# Reshaping a nanobody against holo-[acyl-carrier-protein] synthase

The target is holo-[acyl-carrier-protein] synthase from Clostridium acetobutylicum, an enzyme that attaches a phosphopantetheine arm to acyl carrier protein. Its site combines hydrophobic and charged side chains on helices and strands with a glycine-rich loop.

Target sequence: MIKGVGVDIIEINRVKNAIDRNYKFIEKLFSRREIAYIKAEKTKAQYIAGRFSAKEAVSKALGTGFRGFSFKNIEIHKDDLGKPIVVLNGGARAIAEGYGKYQVQLSISHDREKAIAYAVLEVF

Starting nanobody: QVQLVESGGGSVQAGGSLRLSCAASGYSVIDYNNGWFRQAPGKEREGVAALLSSLLRTYYADSVKGRFTVSLDNAKNTVYLQMNSLKPEDTALYYCAATDSSTMGLLNPGSYDYWGQGTQVTVSA

The two are predicted to dock like this:
């Protein structure tokens, strides 16, 4: 059954400006593995915007939203086809496991100006 | 050395407004995560509002959402908390806090390394 849904949107230029000012912010939001993905990307601002929105969307789907959420506890990996996969750690994993066996579905989209992410928490 | 100095506290009647300021030194407010916390007598310190300053994202406790607004002024290196429609339940010692890392949620006191000494807000019925 669907336990929760979340959506988030962000302006790509906001991320671009943050990168230009001080790239160190990615170290606060992303795990080392996620940073390796970022370093491999040619369009870093768009990629980061999508992944940041994904973390926010997943946190909303978990029902925690803005409260006490670690961004690094929601990692966005890739499968063999390049599809984004959610990996939950720490407190985020604990919340999801508290509902039972779970799966998080994620879709990320963008245009020239904005990135959007949509997450669905399924519990079996 | 990081220093945070709160100001703008005081007494006000219910329904009133106050603006708290957190003047920061030793770091740039746009480079850190910034938060406002409060502690009423006999209660634990709780998160009120937070700012992920690099991306200008704001987060609020449910009890203050729609009434309080967190913001910053990079030129003055200052973080603000605008408090409208104040209630007696908002009476507390208010702290600003900052961190250059985020291992927990932005409304969790445990996420913050640097703290001001606090400013008292008293809301009378």
């Amino acid at each position: 059954m669907i336990k929760g849904v979340g959506v988030d949107i962000i302006e790509i230029n906001r991320v671009k400006n943050a990168i230009d000012r001080n790239y160190k912010f990615i170290e606060k939001l992303f795990s080392r593995r996620e940073i390796a993905y970022i370093k491999a990307e040619k369009t870093k601002a768009q990629y980061i915007a999508g992944r940041f929105s994904a973390k926010e969307a997943v946190s909303k789907a978990l029902g925690t939203g803005f409260r006490g959420f670690s961004f690094k506890n929601i990692e966005i990996h890739k499968d063999d086809l390049g599809k984004p996969i959610v990996v939950l750690n720490g407190g985020a994993r604990a919340i999801a496991e508290g509902y039972g066996k779970y799966q998080v579905q994620l879709s990320i989209s963008h245009d020239r100006e904005k990135a959007i992410a949509y997450a669905v928490l399924e519990v079996f | 050395q990081v220093q945070l100095v709160e100001s703008g506290g005081g007494s006000v009647q219910a329904g009133g407004s106050l603006r708290l300021s957190c003047a920061a030194s030793g770091y740039s407010v746009i480079d850190y995560n910034n938060g406002w916390f409060r502690q009423a007598p006999g209660k634990e310190r709780e998160g009120v509002a937070a700012l992920l300053s690099s991306l200008l994202r704001t987060y609020y406790a449910d009890s203050v959402k729609g009434r309080f607004t967190v913001s910053l002024d990079n030129a003055k290196n200052t973080v603000y908390l605008q408090m409208n429609s104040l209630k007696p339940e908002d009476t507390a010692l208010y702290y600003c806090a900052a961190t250059d890392s985020s291992t927990m949620g932005l409304l969790n006191p445990g996420s913050y390394d640097y703290w001001g000494q606090g400013t008292q807000v008293t809301v009378s019925a």

Numbering runs sequentially along each chain, without an antibody scheme. Every structure and binding effect here is computed, and none is measured. Each trial makes one substitution in the binder's current lead, initially the starting nanobody.

## Tyrosine 59 to glutamate

In CDR2, Tyr59 lies against target Glu56 and hydrogen-bonds to it. What verdict would you give glutamate here?

Strongly unfavourable: predicted binding falls sharply, and no reliable pose emerges. Two facing carboxylates probably repel where a hydroxyl could donate a hydrogen bond.

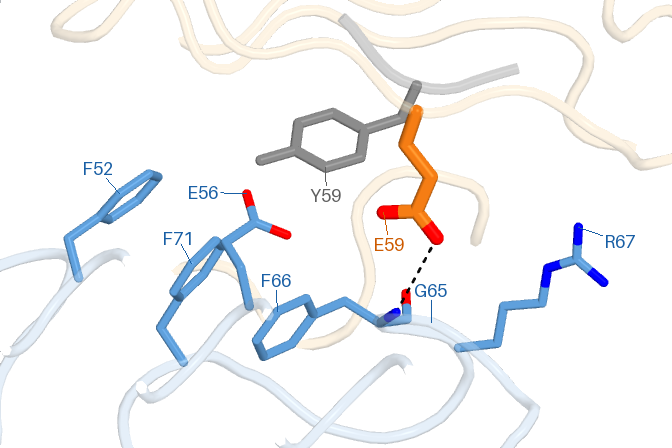
Tyrosine 59 to glutamate near target Phe52, Glu56 and Phe71, with the old side chain gray, the new one orange and target residues blue. Each close-up shows one of several predicted models, with close polar atoms joined by dashes; the description keeps to bonds found in a majority of the models.

## Aspartate 100 to tyrosine

Asp100, in CDR3, only grazes target Lys28. Which way does tyrosine shift affinity?

Steeply downward, by prediction, with no dependable pose. So light a contact does not explain this; the lost charge or a disturbed loop might.

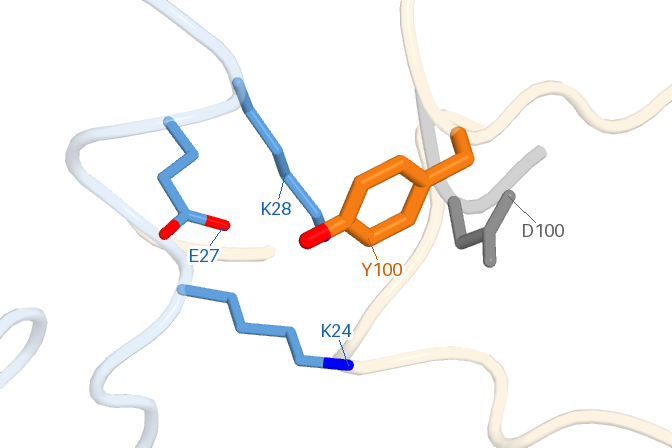
Aspartate 100 to tyrosine near target Lys24, Glu27 and Lys28.

## Serine 54 to valine

Ser54, in CDR2, rests on target Phe25. True or false: the valine variant outperforms the current lead?

False; they roughly tie in predicted binding, so serine stays. Valine touches target Ala18 as well as Phe25, apparently to little benefit.

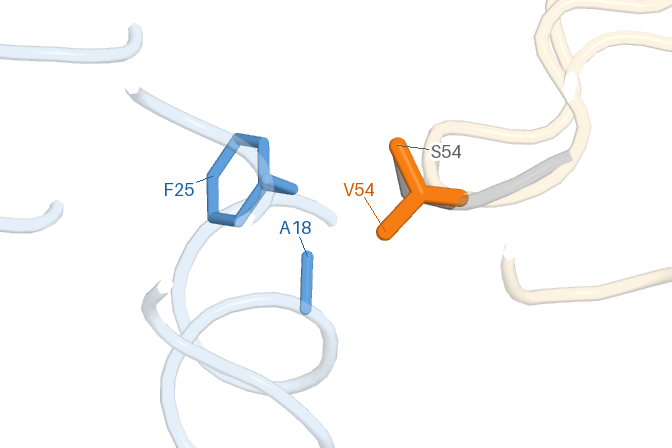
Serine 54 to valine with target Ala18 and Phe25.

## Asparagine 108 to glutamate

Asn108, in CDR3, brushes target Gly68. Should glutamate enhance or reduce affinity?

It is expected to enhance it, and this becomes the current lead. Glu108 lies against target Arg67 and hydrogen-bonds to the Gly68 backbone, while binder Leu56 gains a backbone hydrogen bond to target Arg14. Longer reach and negative charge plausibly suit this arginine-bearing loop.

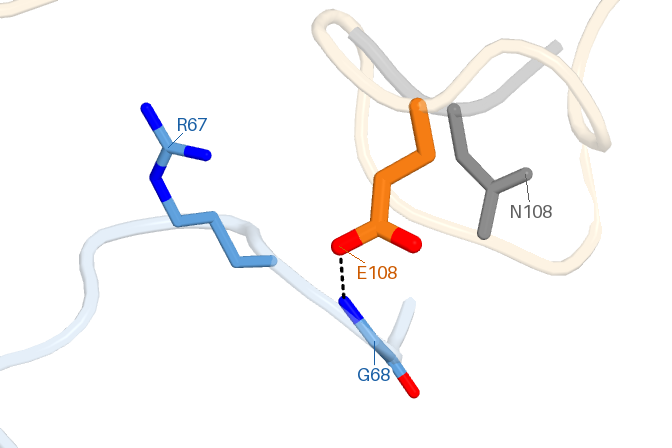
Asparagine 108 to glutamate with target Arg67 and Gly68.

## Tyrosine 59 to phenylalanine

Phenylalanine keeps the ring that meets target Glu56 but lacks the hydroxyl. Would skipping it mean missing a better binder?

No; predicted binding declines drastically, without a credible pose. Since only the hydroxyl differs, its hydrogen bond probably matters greatly.

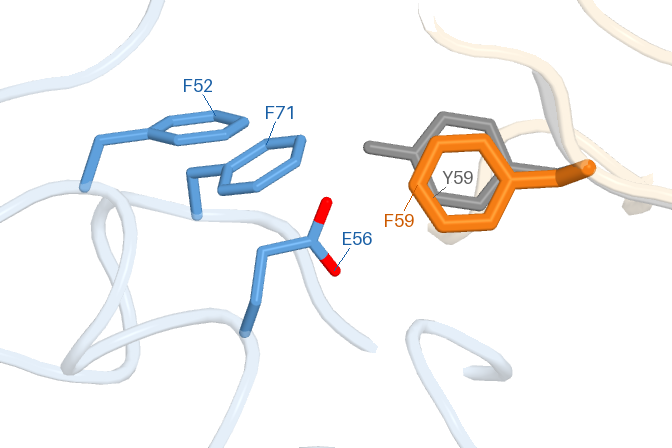
Tyrosine 59 to phenylalanine, overlaid on the earlier pose, near target Phe52, Glu56 and Phe71.

## Tyrosine 59 to histidine

Histidine offers another ring in place of the tyrosine bonded to target Glu56. Does it improve or spoil binding?

It lowers predicted binding, though less severely than phenylalanine. His59 still hydrogen-bonds to Glu56 and touches target Phe66, but no longer packs against Glu56. A shorter donor seems only a partial replacement.

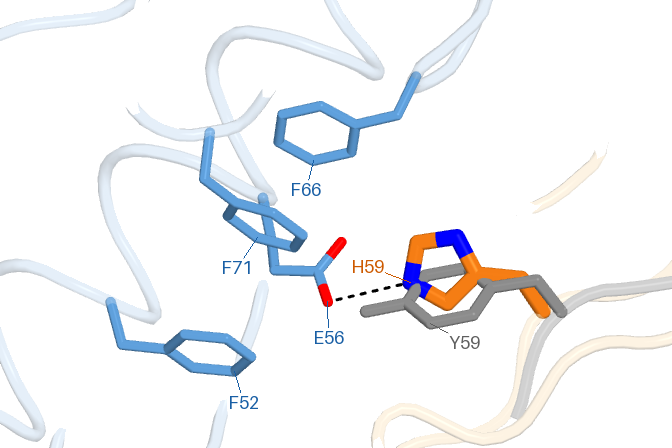
Tyrosine 59 to histidine with target Phe52, Glu56, Phe66 and Phe71.

## Threonine 103 to histidine

Thr103, in CDR3, skims target Phe69 and Ser70. What is your verdict on histidine?

Neutral: computed binding is about flat, and threonine remains. His103 merely grazes Ser70, suggesting a peripheral position. Binder Ser102 gains hydrogen bonds with target Lys28 and Ser70, without evident advantage.

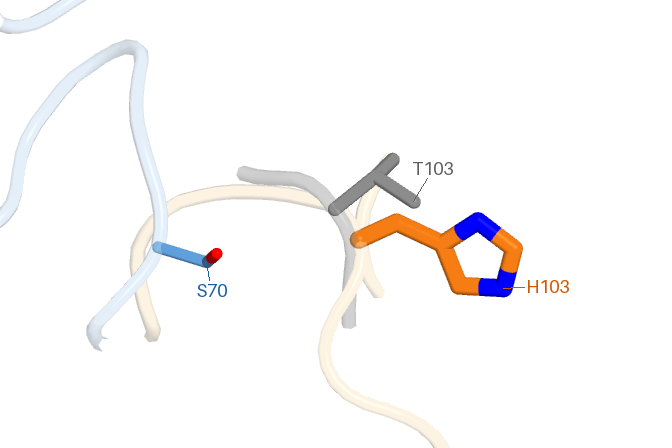
Threonine 103 to histidine beside target Ser70.

## Aspartate 31 to glutamate

In CDR1, Asp31 hydrogen-bonds through its backbone to target Lys28. In which direction does glutamate move affinity?

Neither, to any clear degree in the prediction, so aspartate stays. The backbone bond and the charge both survive, which probably explains the tie.

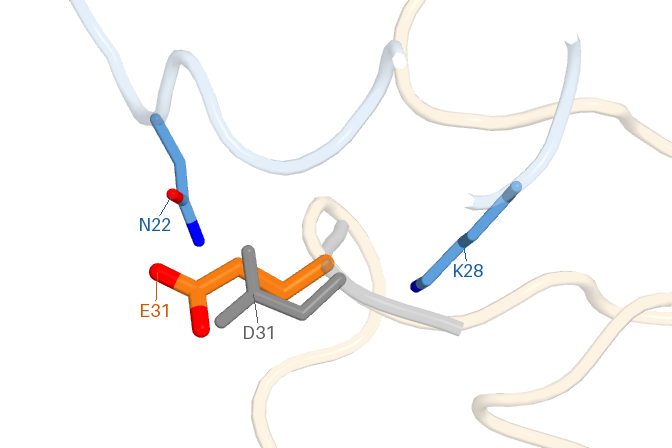
Aspartate 31 to glutamate near target Asn22 and Lys28.

## Leucine 52 to lysine

Leu52, in CDR2, nestles against target Leu29, Phe52 and Phe71. True or false: lysine beats the current lead?

False; it is predicted to do far worse, with no trustworthy pose. Burying a charge among these hydrophobic side chains is likely costly.

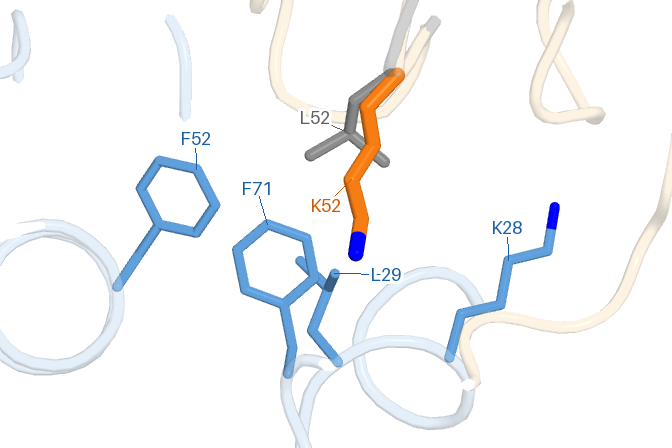
Leucine 52 to lysine, overlaid on the earlier pose, with target Lys28, Leu29, Phe52 and Phe71.

## Leucine 56 to lysine

The backbone of Leu56, in CDR2, hydrogen-bonds to target Arg14. Is lysine affinity-enhancing or affinity-reducing?

It is expected to be strongly reducing. The pose shifts and Lys56 hardly reaches Arg14. Binder Leu52 loses target Phe71, and binder Ser54 loses target Arg21 and Phe25. Repulsion from nearby arginines may be responsible.

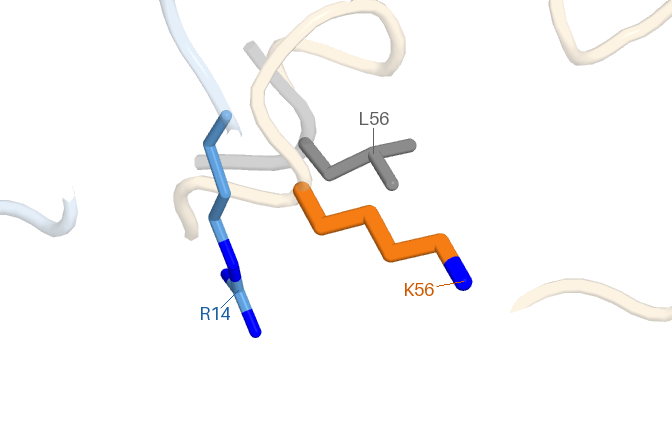
Leucine 56 to lysine beside target Arg14.

## Leucine 55 to valine

Leu55, in CDR2, sits against target Val15, Phe25 and Phe52. If we pass over valine, do we miss a better binder?

No; modelled binding declines. Val55 keeps both phenylalanines and gains a backbone hydrogen bond to target Arg14, but loses Val15. The shorter side chain probably underfills this hydrophobic patch.

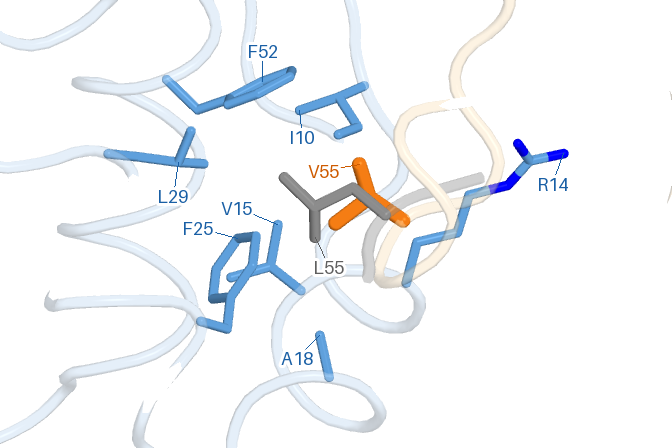
Leucine 55 to valine with target Arg14, Val15, Phe25 and Phe52.

## Tyrosine 59 to isoleucine

Isoleucine puts a branched hydrocarbon where Tyr59 bonds to target Glu56. Does that help or hurt?

It badly hurts predicted binding, leaving no convincing pose. Like glutamate and phenylalanine, it offers Glu56 no side-chain donor, the likely common problem.

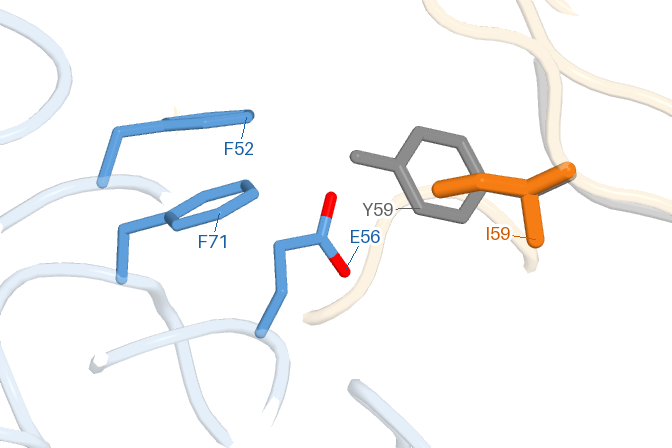
Tyrosine 59 to isoleucine, overlaid on the earlier pose, near target Phe52, Glu56 and Phe71.

## Glycine 105 to phenylalanine

Gly105, in CDR3, shares a backbone-to-backbone hydrogen bond with target Phe69. How would you judge phenylalanine?

Favourable: predicted binding goes up, and the variant becomes the current lead. Phe105 packs against target Phe66, Arg67 and Phe69, while binder Leu55 and Leu56 gain contacts. The added nonpolar surface seems to outweigh losing both that hydrogen bond and the one from binder Glu108 to target Gly68.

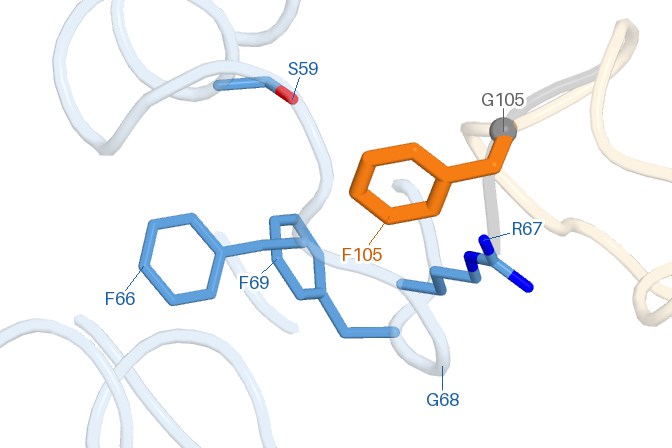
Glycine 105 to phenylalanine, with the old binder overlaid on the new pose, beside target Phe66, Arg67 and Phe69.

## Methionine 104 to serine

Met104, in CDR3, reaches target Lys55, Glu56, Ser59, Phe69, Ser70, Phe71 and Ile74, and its backbone bonds to that of Phe69. Which way does serine take affinity?

Downward, in the prediction. Ser104 retains only Ser70, probably leaving empty a pocket that the long, flexible methionine fills.

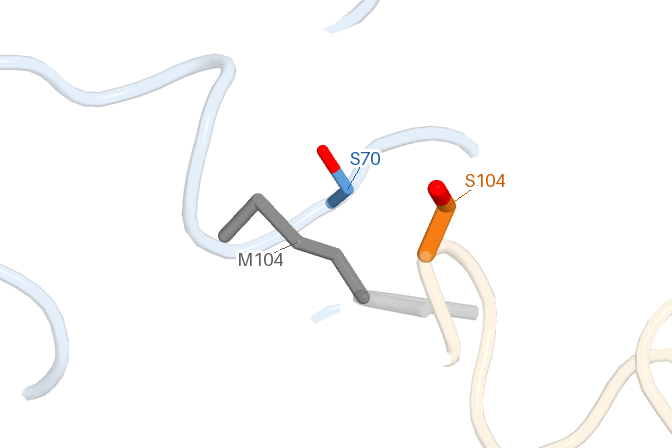
Methionine 104 to serine, with the old binder overlaid on the new pose, beside target Ser70.

## Serine 101 to proline

Ser101, in CDR3, has no consistent target contact. True or false: proline outperforms the current lead?

True, by prediction, and it takes over as the current lead. Pro101 packs against target Lys28, although binder Asp31 loses its hydrogen bond there. Binder Thr103 now meets target Gly68, and binder Phe105 trades target Arg67 for Ser59. Proline may help by stiffening the loop as well as through its contact.

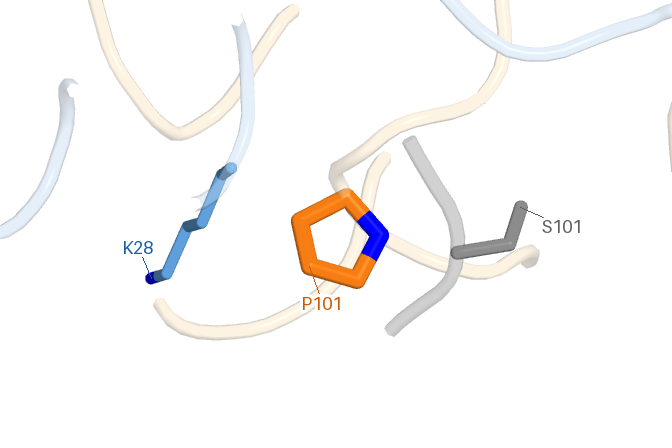
Serine 101 to proline beside target Lys28.

## Serine 102 to glutamine

Ser102, in CDR3, bonds backbone to backbone with target Phe71. Would you expect glutamine to raise or reduce affinity?

A large reduction is predicted, with no reliable pose. Glutamine has the same backbone groups, so its bulk perhaps prevents the close approach they need.

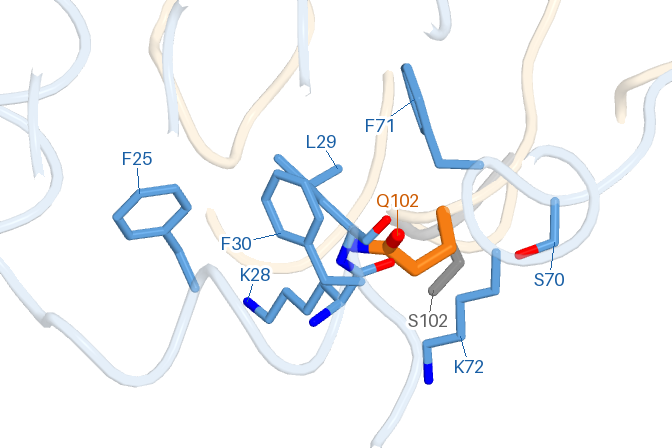
Serine 102 to glutamine, overlaid on the earlier pose, near target Lys28, Leu29, Ser70 and Phe71.

## Aspartate 31 to asparagine

Asp31 now only brushes target Lys28. Would leaving out asparagine cost us a better binder?

No; predicted binding drops heavily, and the pose is uncertain. The contacts do not account for this. Glutamate's tie in an earlier lead suggests that negative charge matters here.

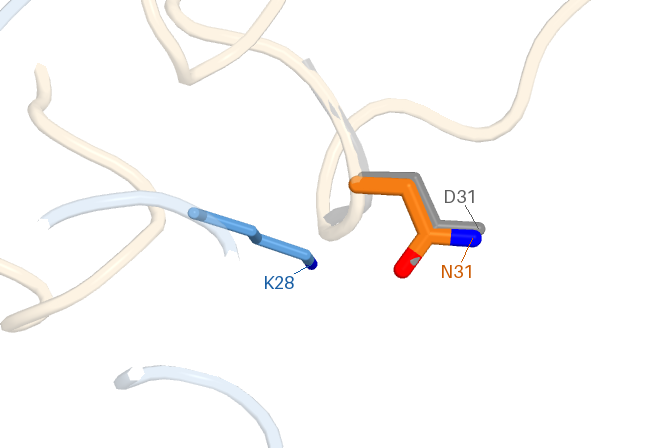
Aspartate 31 to asparagine, overlaid on the earlier pose, beside target Lys28.

## What this target wants

The best design carries asparagine 108 to glutamate, glycine 105 to phenylalanine and serine 101 to proline. It is predicted to bind far better than the start, with a confidently modelled interface.

Final nanobody: QVQLVESGGGSVQAGGSLRLSCAASGYSVIDYNNGWFRQAPGKEREGVAALLSSLLRTYYADSVKGRFTVSLDNAKNTVYLQMNSLKPEDTALYYCAATDPSTMFLLEPGSYDYWGQGTQVTVSA

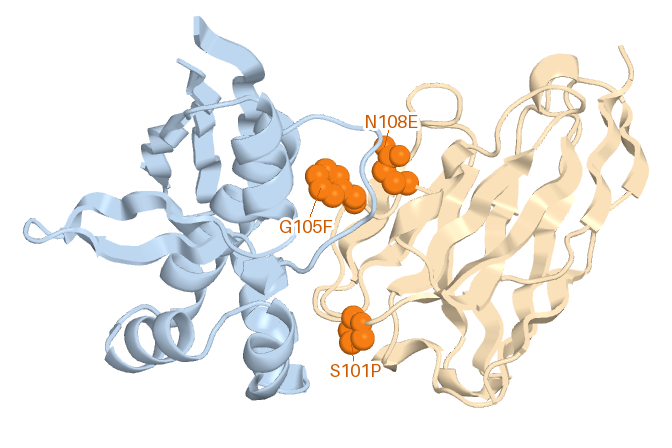
The final complex, with the target pale blue, the binder pale orange and the changed side chains as orange spheres.

In the binder's CDR2, the predictions favour leucines at 52 and 55 against the hydrophobic patch around target Phe52, and tyrosine at 59 donating a hydrogen bond to target Glu56. Binder Arg57 forms salt bridges with target Asp8 and Glu56, though no trial tests it.

In CDR3, they favour proline at 101, a small serine at 102, pocket-filling methionine at 104 and phenylalanine at 105 against the target's glycine-rich loop. Glutamate is favoured at 108, where it ends up bonded to the backbone of target Gly65.

Binder positions 54 and 103 tolerate the substitutions tried. The predictions argue against lysine at 52 or 56, shorter side chains at 55 or 104, extra bulk at 102, any tested replacement of Tyr59, and the substitutions that remove negative charge at 31 or 100.